# Fitting a minibinder to a DUF2267 protein

How can a small helical protein cover a surface where greasy side chains, exposed backbone and charged groups lie close together? Burying nonpolar atoms is generally favorable, but a polar group that loses its water needs a new partner. This site on a DUF2267 domain-containing protein from Bradymonadaceae poses that problem to an 86-residue minibinder.

Target sequence: MSVTGIRPLDRQVNVAMEWIHDTDDEFGWQDPLKTYHALVATLHALRDRLSVDEAADFAAQLPGLLRGVFYEGFRPSQMPVKGRDVDDFLDGIRAGFAPGQSINPELIATRVFAVLSRRVSGGEIRQVRGMLPHSFQYLWPVEVPVDHFGSDEPPHARI

Starting binder: NAKEIAKKLQKKFQEQLKKMAKELKKEGFSEKIIEIIVKPLTYYFKGQMAQILLAKRRKGGDGDDDDEEEFFELIEEIMEEARRFQ

The predicted pose of the binder on its target:
Amino acid sequence: MSVTGIRPLDRQVNVAMEWIHDTDDEFGWQDPLKTYHALVATLHALRDRLSVDEAADFAAQLPGLLRGVFYEGFRPSQMPVKGRDVDDFLDGIRAGFAPGQSINPELIATRVFAVLSRRVSGGEIRQVRGMLPHSFQYLWPVEVPVDHFGSDEPPHARI
Amino acid sequence: NAKEIAKKLQKKFQEQLKKMAKELKKEGFSEKIIEIIVKPLTYYFKGQMAQILLAKRRKGGDGDDDDEEEFFELIEEIMEEARRFQ
Repeated sequence: MSVTGIRPLDRQVNVAMEWIHDTDDEFGWQDPLKTYHALVATLHALRDRLSVDEAADFAAQLPGLLRGVFYEGFRPSQMPVKGRDVDDFLDGIRAGFAPGQSINPELIATRVFAVLSRRVSGGEIRQVRGMLPHSFQYLWPVEVPVDHFGSDEPPHARI
Repeated sequence: NAKEIAKKLQKKFQEQLKKMAKELKKEGFSEKIIEIIVKPLTYYFKGQMAQILLAKRRKGGDGDDDDEEEFFELIEEIMEEARRFQ
């Protein structure tokens, strides 16, 4: 689809929209703007709990527009944040929405993590999960594809 | 050095943003629509700057601790400028 008529930019927009649409399908909201806000809030809360190097490695696998948004408010000198409780993480997601807006941060995290597990390489997802306490692991898909780790070739390695 | 790299990248990105806004105007897009598209573009370019600076920090290897702090401060300034541009 040509949104801007500038081919490299239109490609970036299209890829970002694919991720947003995929996430909206996970929610079933049919509300791309709300879905975008949920995705961004979750990415920020996750980012802040990674080391600076892991955040950069993870960001390298995001579409460029989402990578830019991932870095919004990025303060590497203050990472990782010390809030190790999963409730602090969920509160961080909640903070991305207007007061009084009805949202379920746990559902949001679970659905976003499902999308990330499909679109980001299994090795990178394993690294990200290793940065998080055990209490976070229930938010991730139980059926993360193990064959992504066991092959000589990561997902989409030829790219 | 980090500040010199950031200056060159920012100038290049500003030129690209200006070109893109100009093309959108030629295509007949309203100011509102251009702003909606330009905001993600700002994050795209600033995020690319952050990614490049982080990579150079890693590959620069053995500076003193002041070198790492300088990269982090510069990245924080760049991303704060992106927020204000919004």

All structures and outcomes here come from computer predictions assessed at the interface, and none is measured. Each variant is built from and compared with the baseline, the best design up to that point.

## The second helix and its neighbors

What happens when the binder changes Arg58 to Gly?

The mutation is expected to hurt, and the starting design remains the baseline. Arg58, on the binder's second helix, lies against target Asp53 and forms salt bridges with target Asp53 and Asp57. With glycine there, the binder cannot be placed reliably. The likely cost is the missing positive charge beside an acidic patch, though glycine may also loosen the helix.

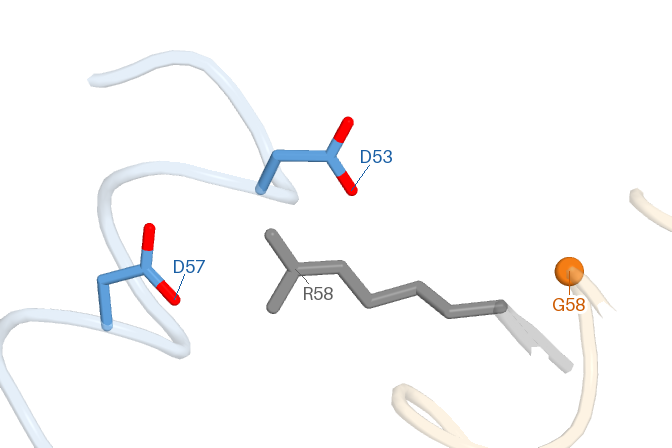
Arg58 to Gly is shown near target Asp53 and Asp57, with the old side chain gray, the new one orange and target residues blue. Throughout, dashed lines are the polar contacts of just the one model drawn; a bond that most other predictions lack is treated as absent in the text.

How does the binder fare with Glu27 to Pro and Leu41 to Phe together?

Little difference is expected, so neither is kept. On the second helix, Leu41 touches target Leu9, while the larger phenylalanine also reaches target Val13 and Leu65. Binder position 27 has no lasting contact with the target before or after. Proline tends to disrupt helices, so a penalty in the first helix could be offsetting the wider packing.

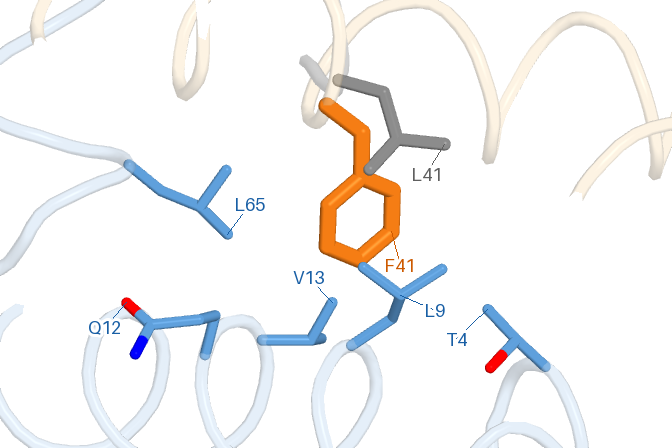
Leu41 to Phe is shown with target Thr4, Leu9, Gln12, Val13 and Leu65.

What about Gln51 to Met combined with Glu76 to Gln?

This pair is expected to hurt badly and is dropped. Binder Gln51 hydrogen-bonds to the target's Ala56 backbone and to its Tyr71. Glu76, on the third helix, rests against target Arg75 and Pro76 and hydrogen-bonds to target Ser77. The variant has no dependable docked structure. Methionine cannot replace the amide's hydrogen bonds and glutamine removes a charge near an arginine, so either mutation could be responsible.

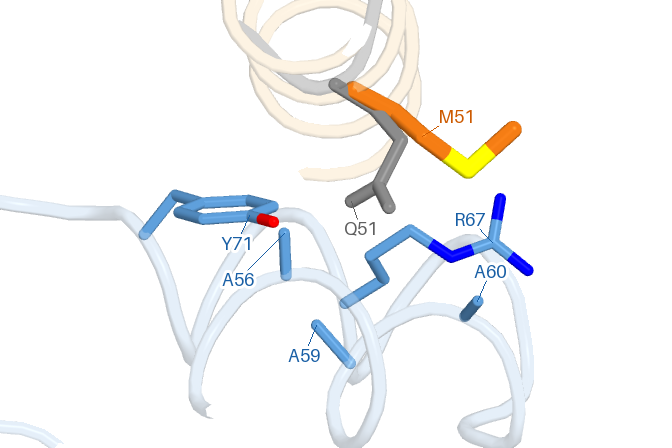
Gln51 to Met appears among target Ala56, Arg67 and Tyr71.

What does Met79 to Glu do on the third helix?

It is expected to hurt, and methionine stays. Binder Met79 lies against target Tyr71, whereas the glutamate variant's position on the target is uncertain. A flexible, nonpolar side chain probably suits this aromatic neighbor better than a carboxylate, which is costly to pull out of water.

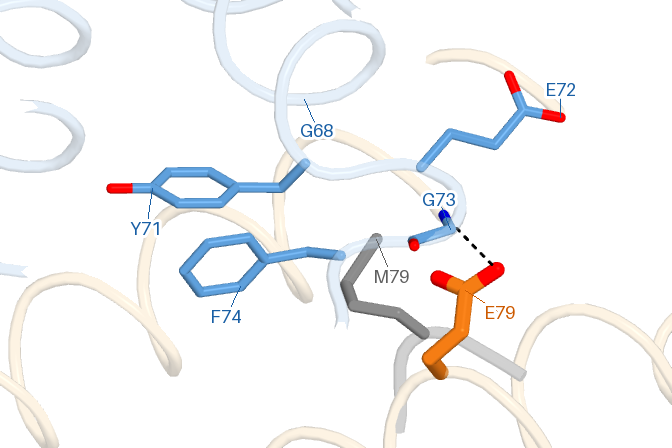
Met79 to Glu is drawn beside target Tyr71, Glu72 and Phe74.

## Around target Leu9, Leu65 and Arg67

How does Leu41 to Phe behave alone?

By itself it is expected to help, and this variant becomes the baseline. The ring keeps leucine's contact with target Leu9 and extends to target Thr4, Val13 and Leu65, apparently covering a mostly nonpolar patch more fully. Elsewhere, binder Glu80 gains a salt bridge with target Arg75. The result suggests that the proline at binder position 27 cancels this benefit in the earlier pair.

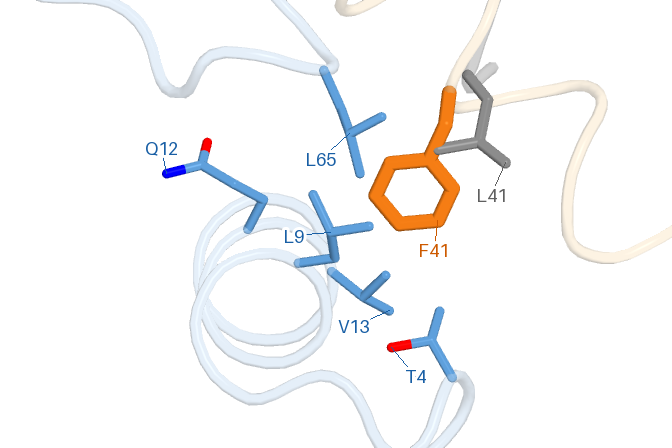
Leu41 to Phe faces target Thr4, Leu9, Val13 and Leu65.

What follows from changing Gln48 to Gly?

This mutation is expected to hurt a great deal and is not kept. Gln48, in the binder's second helix, hydrogen-bonds to target Arg67 in the starting design, and without its side chain no convincing bound arrangement emerges. Both the loss of that polar partner and glycine's flexibility in mid-helix could contribute.

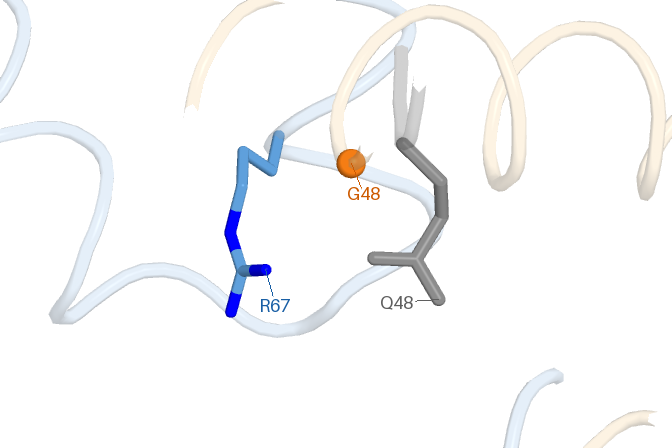
Gln48 to Gly is shown next to target Arg67.

How do Met20 to Leu and Tyr44 to Met act as a pair?

Together they are expected to help, and both join Phe41 in the baseline. On the first helix, Leu20 meets target Thr4, Ile6 and Leu9, just as methionine does. On the second, Met44 inherits tyrosine's contacts with target Gln12, Gly64 and Leu65. The unchanged partners leave the gain unexplained. A better fit of shape is possible, but neither mutation can be credited alone.

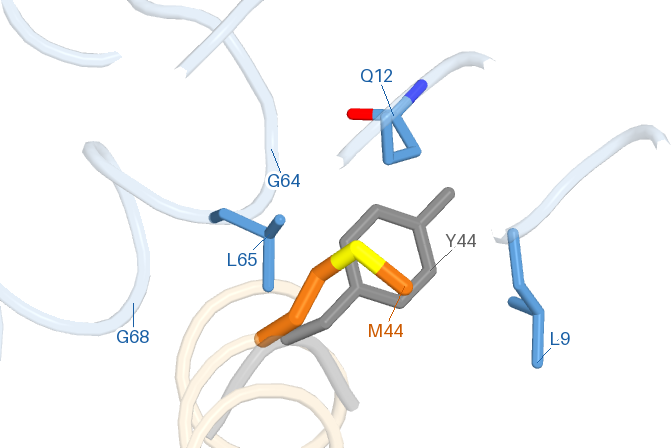
Tyr44 to Met appears with target Leu9, Gln12, Gly64 and Leu65.

## Target Tyr71 and the adjoining loop

What is the effect of Ala50 to Met?

It is expected to hurt, so alanine stays. On the second helix, Ala50 touches target Tyr71, and methionine reaches target Phe74 as well. Other contacts shift: binder Lys46 gains a salt bridge with target Glu72, but binder Leu20 and Phe41 lose target Thr4. The added bulk may nudge the binder out of its preferred position, trading a local gain for a poorer overall fit.

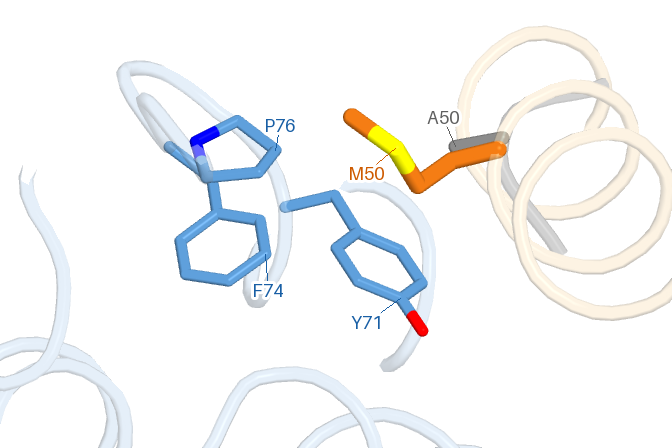
Ala50 to Met is drawn with target Tyr71, Phe74 and Pro76.

What if the third helix changes Glu68 to Asp and Ile75 to Lys?

The combination is expected to hurt severely and is set aside. Binder Ile75 sits against target Phe74, while binder Glu68 has no consistent target partner. The prediction leaves the variant's placement unresolved. Putting lysine's charge at a nonpolar contact is the more obvious suspect, although aspartate is also a poorer helix former than glutamate.

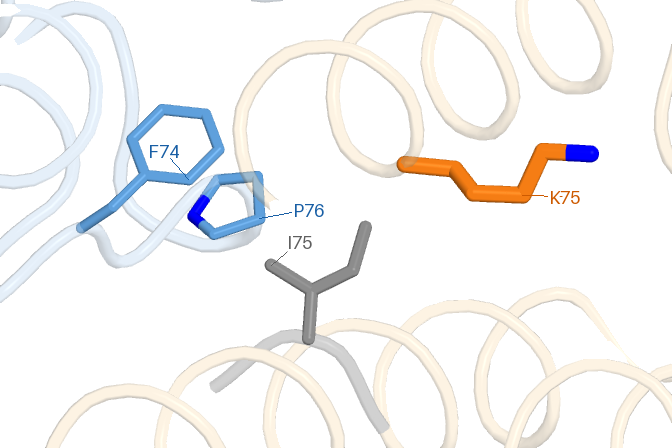
Ile75 to Lys is shown near target Phe74 and Pro76, with the variant laid onto the baseline's pose.

And Ala50 to Met accompanied by Asp64 to Leu?

These mutations are expected to hurt greatly, leaving the baseline unchanged. Binder Ala50 neighbors target Tyr71, whereas Asp64 lies in a binder loop with no regular target contact. No trustworthy complex is predicted for the pair. Since Met50 alone does less harm, Leu64 seems to add to the damage, perhaps by altering the loop, but contacts do not show how.

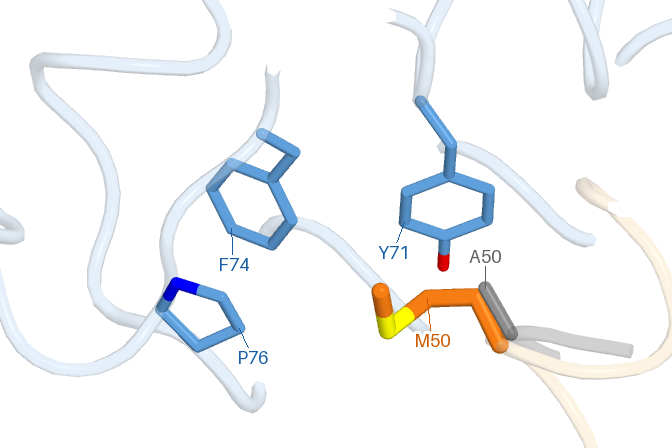
Ala50 to Met appears beside target Tyr71, Phe74 and Pro76.

What comes of Gln51 to Asn with Phe72 to Met?

They are expected to hurt sharply, and neither is carried forward. Binder Asn51 keeps the hydrogen bonds to the target's Ala56 backbone and Tyr71. On the third helix, Met72 retains phenylalanine's contacts with target Val52 and Pro76 but loses target Ser77. Farther away, contacts with target Val3 and Thr4 also drop out. The shorter amide might pull the binder out of position, or the missing ring might weaken its packing; this variant cannot separate the two.

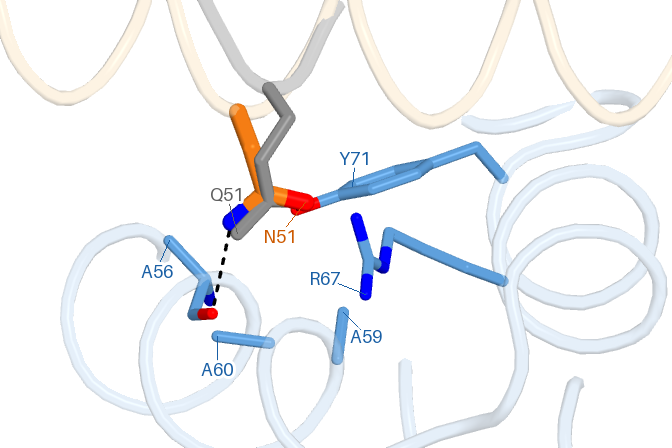
Gln51 to Asn is shown among target Ala56, Arg67 and Tyr71.

## The target's N-terminal stretch and the patch around Asp53

How does the binder respond to Leu20 to Tyr and Arg57 to Pro?

The changes are expected to hurt heavily and are discarded. Binder Leu20 nestles against target Thr4, Ile6 and Leu9, and binder Arg57 forms a salt bridge with target Asp53. How the variant would dock is unclear. Tyrosine may crowd the first patch, while proline removes a charge pair and probably distorts the second helix.

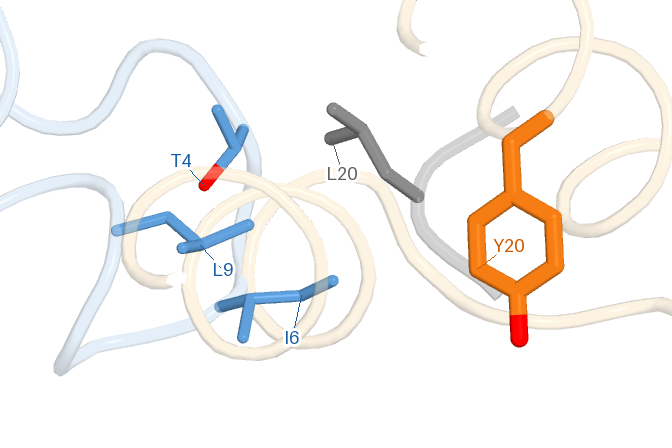
Leu20 to Tyr is shown near target Thr4, Ile6 and Leu9, with the variant superimposed on the baseline's pose.

Where do Leu24 to Val and Met79 to Tyr lead?

This pairing is expected to hurt, so the baseline stands. On the first helix, Leu24 grazes target Val3 and Thr4, while valine makes no sustained contact. Binder Tyr79 still meets target Tyr71, adding contact with target Glu72 and a hydrogen bond to the target's Gly68 backbone. However, binder Leu54 loses target Phe74, and binder Glu76 loses its hydrogen bond to the target's Ser77 backbone. The new interactions apparently fail to repay those lost.

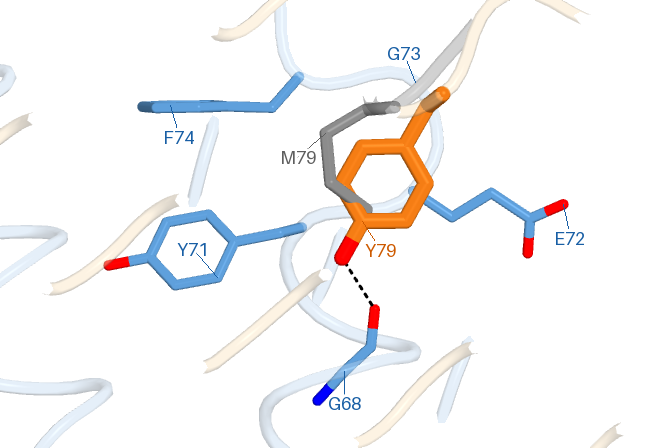
Met79 to Tyr is drawn alongside target Gly68, Tyr71 and Glu72.

What results from Leu54 to Ile plus Phe72 to Glu?

The two are expected to hurt and are left behind. On the second helix, Ile54 keeps leucine's contacts with target Ala56 and Tyr71 but exchanges target Phe74 for Val52. The glutamate at binder position 72 still touches target Pro76 and Ser77 but loses target Val52, and binder Tyr43 no longer hydrogen-bonds to target Glu72. A charge probably suits this largely nonpolar spot less than a ring does, though isoleucine's branching may also matter.

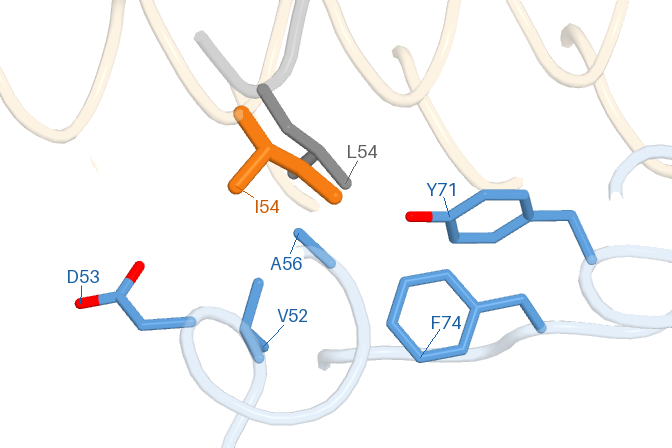
Leu54 to Ile appears with target Val52, Ala56, Tyr71 and Phe74.

## The surfaces at target Val69 and Leu9

What happens with Tyr43 to Leu and Asp65 to Glu?

These mutations are expected to help greatly, and both enter the baseline. On the second helix, Tyr43 lies against target Gly68 and Glu72 and hydrogen-bonds to the latter. Leucine gives up that bond, keeps the packing and adds target Val69. Binder Glu76 also gains a salt bridge with target Arg75. A compact nonpolar side chain plausibly fits here better, but binder position 65, which has no persistent target contact in either form, could contribute through glutamate's greater preference for helices.

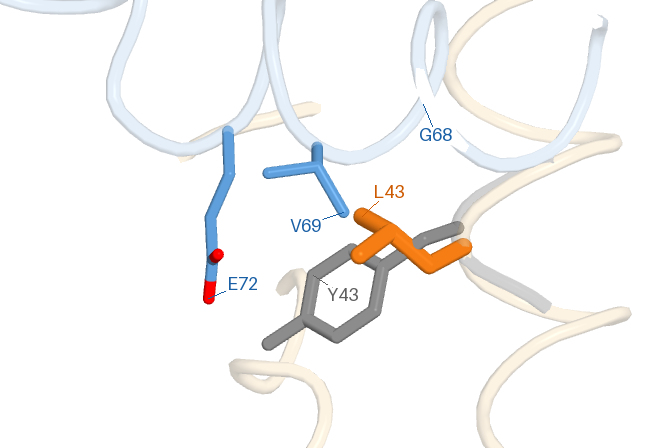
Tyr43 to Leu is shown against target Gly68, Val69 and Glu72.

What does Gln16 to Thr do on the first helix?

It is expected neither to help nor to hurt appreciably, and the baseline keeps glutamine. Binder Gln16 makes no firm contact with the target, and threonine only brushes target Leu9, presumably too lightly to matter.

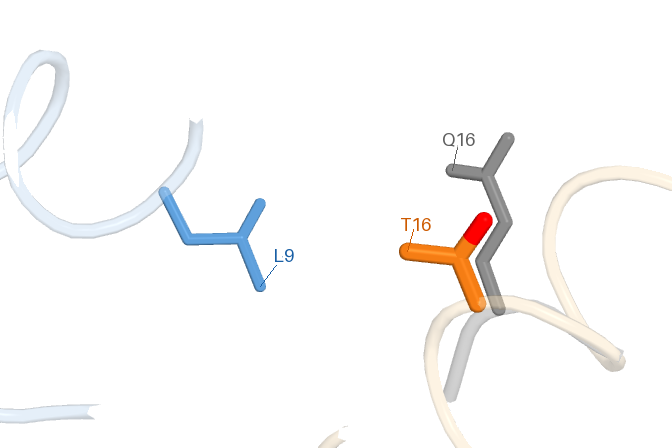
Gln16 to Thr is drawn near target Leu9.

## The whole interface

The best design overall carries Met20 to Leu, Leu41 to Phe, Tyr43 to Leu, Tyr44 to Met and Asp65 to Glu. Together these are expected to help greatly relative to the start, and the interface is predicted with confidence.

Its sequence: NAKEIAKKLQKKFQEQLKKLAKELKKEGFSEKIIEIIVKPFTLMFKGQMAQILLAKRRKGGDGDEDDEEEFFELIEEIMEEARRFQ

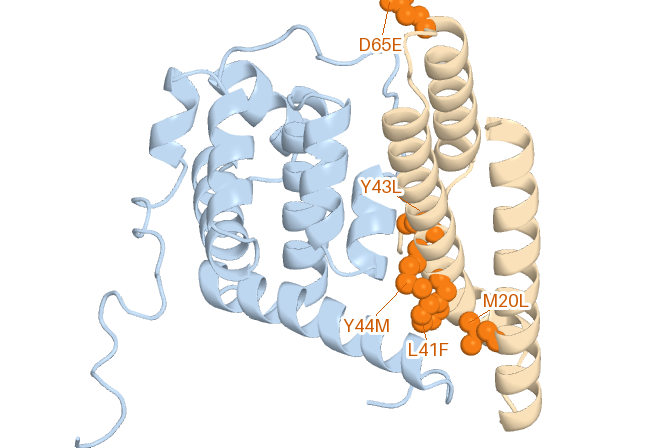
The whole final complex shows the target in pale blue and the binder in pale orange, with side chains that differ from the start as orange spheres.

The predictions favor nonpolar side chains over the target's Ile6, Leu9, Val13, Leu65 and Val69. The binder supplies Phe41, the only helpful mutation tested alone, along with Leu20, Leu43 and Met44. Around target Tyr71, they favor a small Ala50, a hydrogen-bonding Gln51 and nonpolar Leu54 and Met79 on the binder, whose Phe72 and Ile75 cover target Pro76. Binder Gln48 is preferred to glycine, although its hydrogen bond is not among the final contacts.

Charges are favored where they have partners: binder Arg57 and Arg58 at the acidic patch of target Asp53 and Asp57, and binder Glu76 and Glu80 at target Arg75. The predictions argue against extra bulk at binder position 50, charges at its packing positions 72, 75 and 79, and glycine or proline within its helices, though the evidence for positions 72 and 75 and for proline comes only from paired mutations.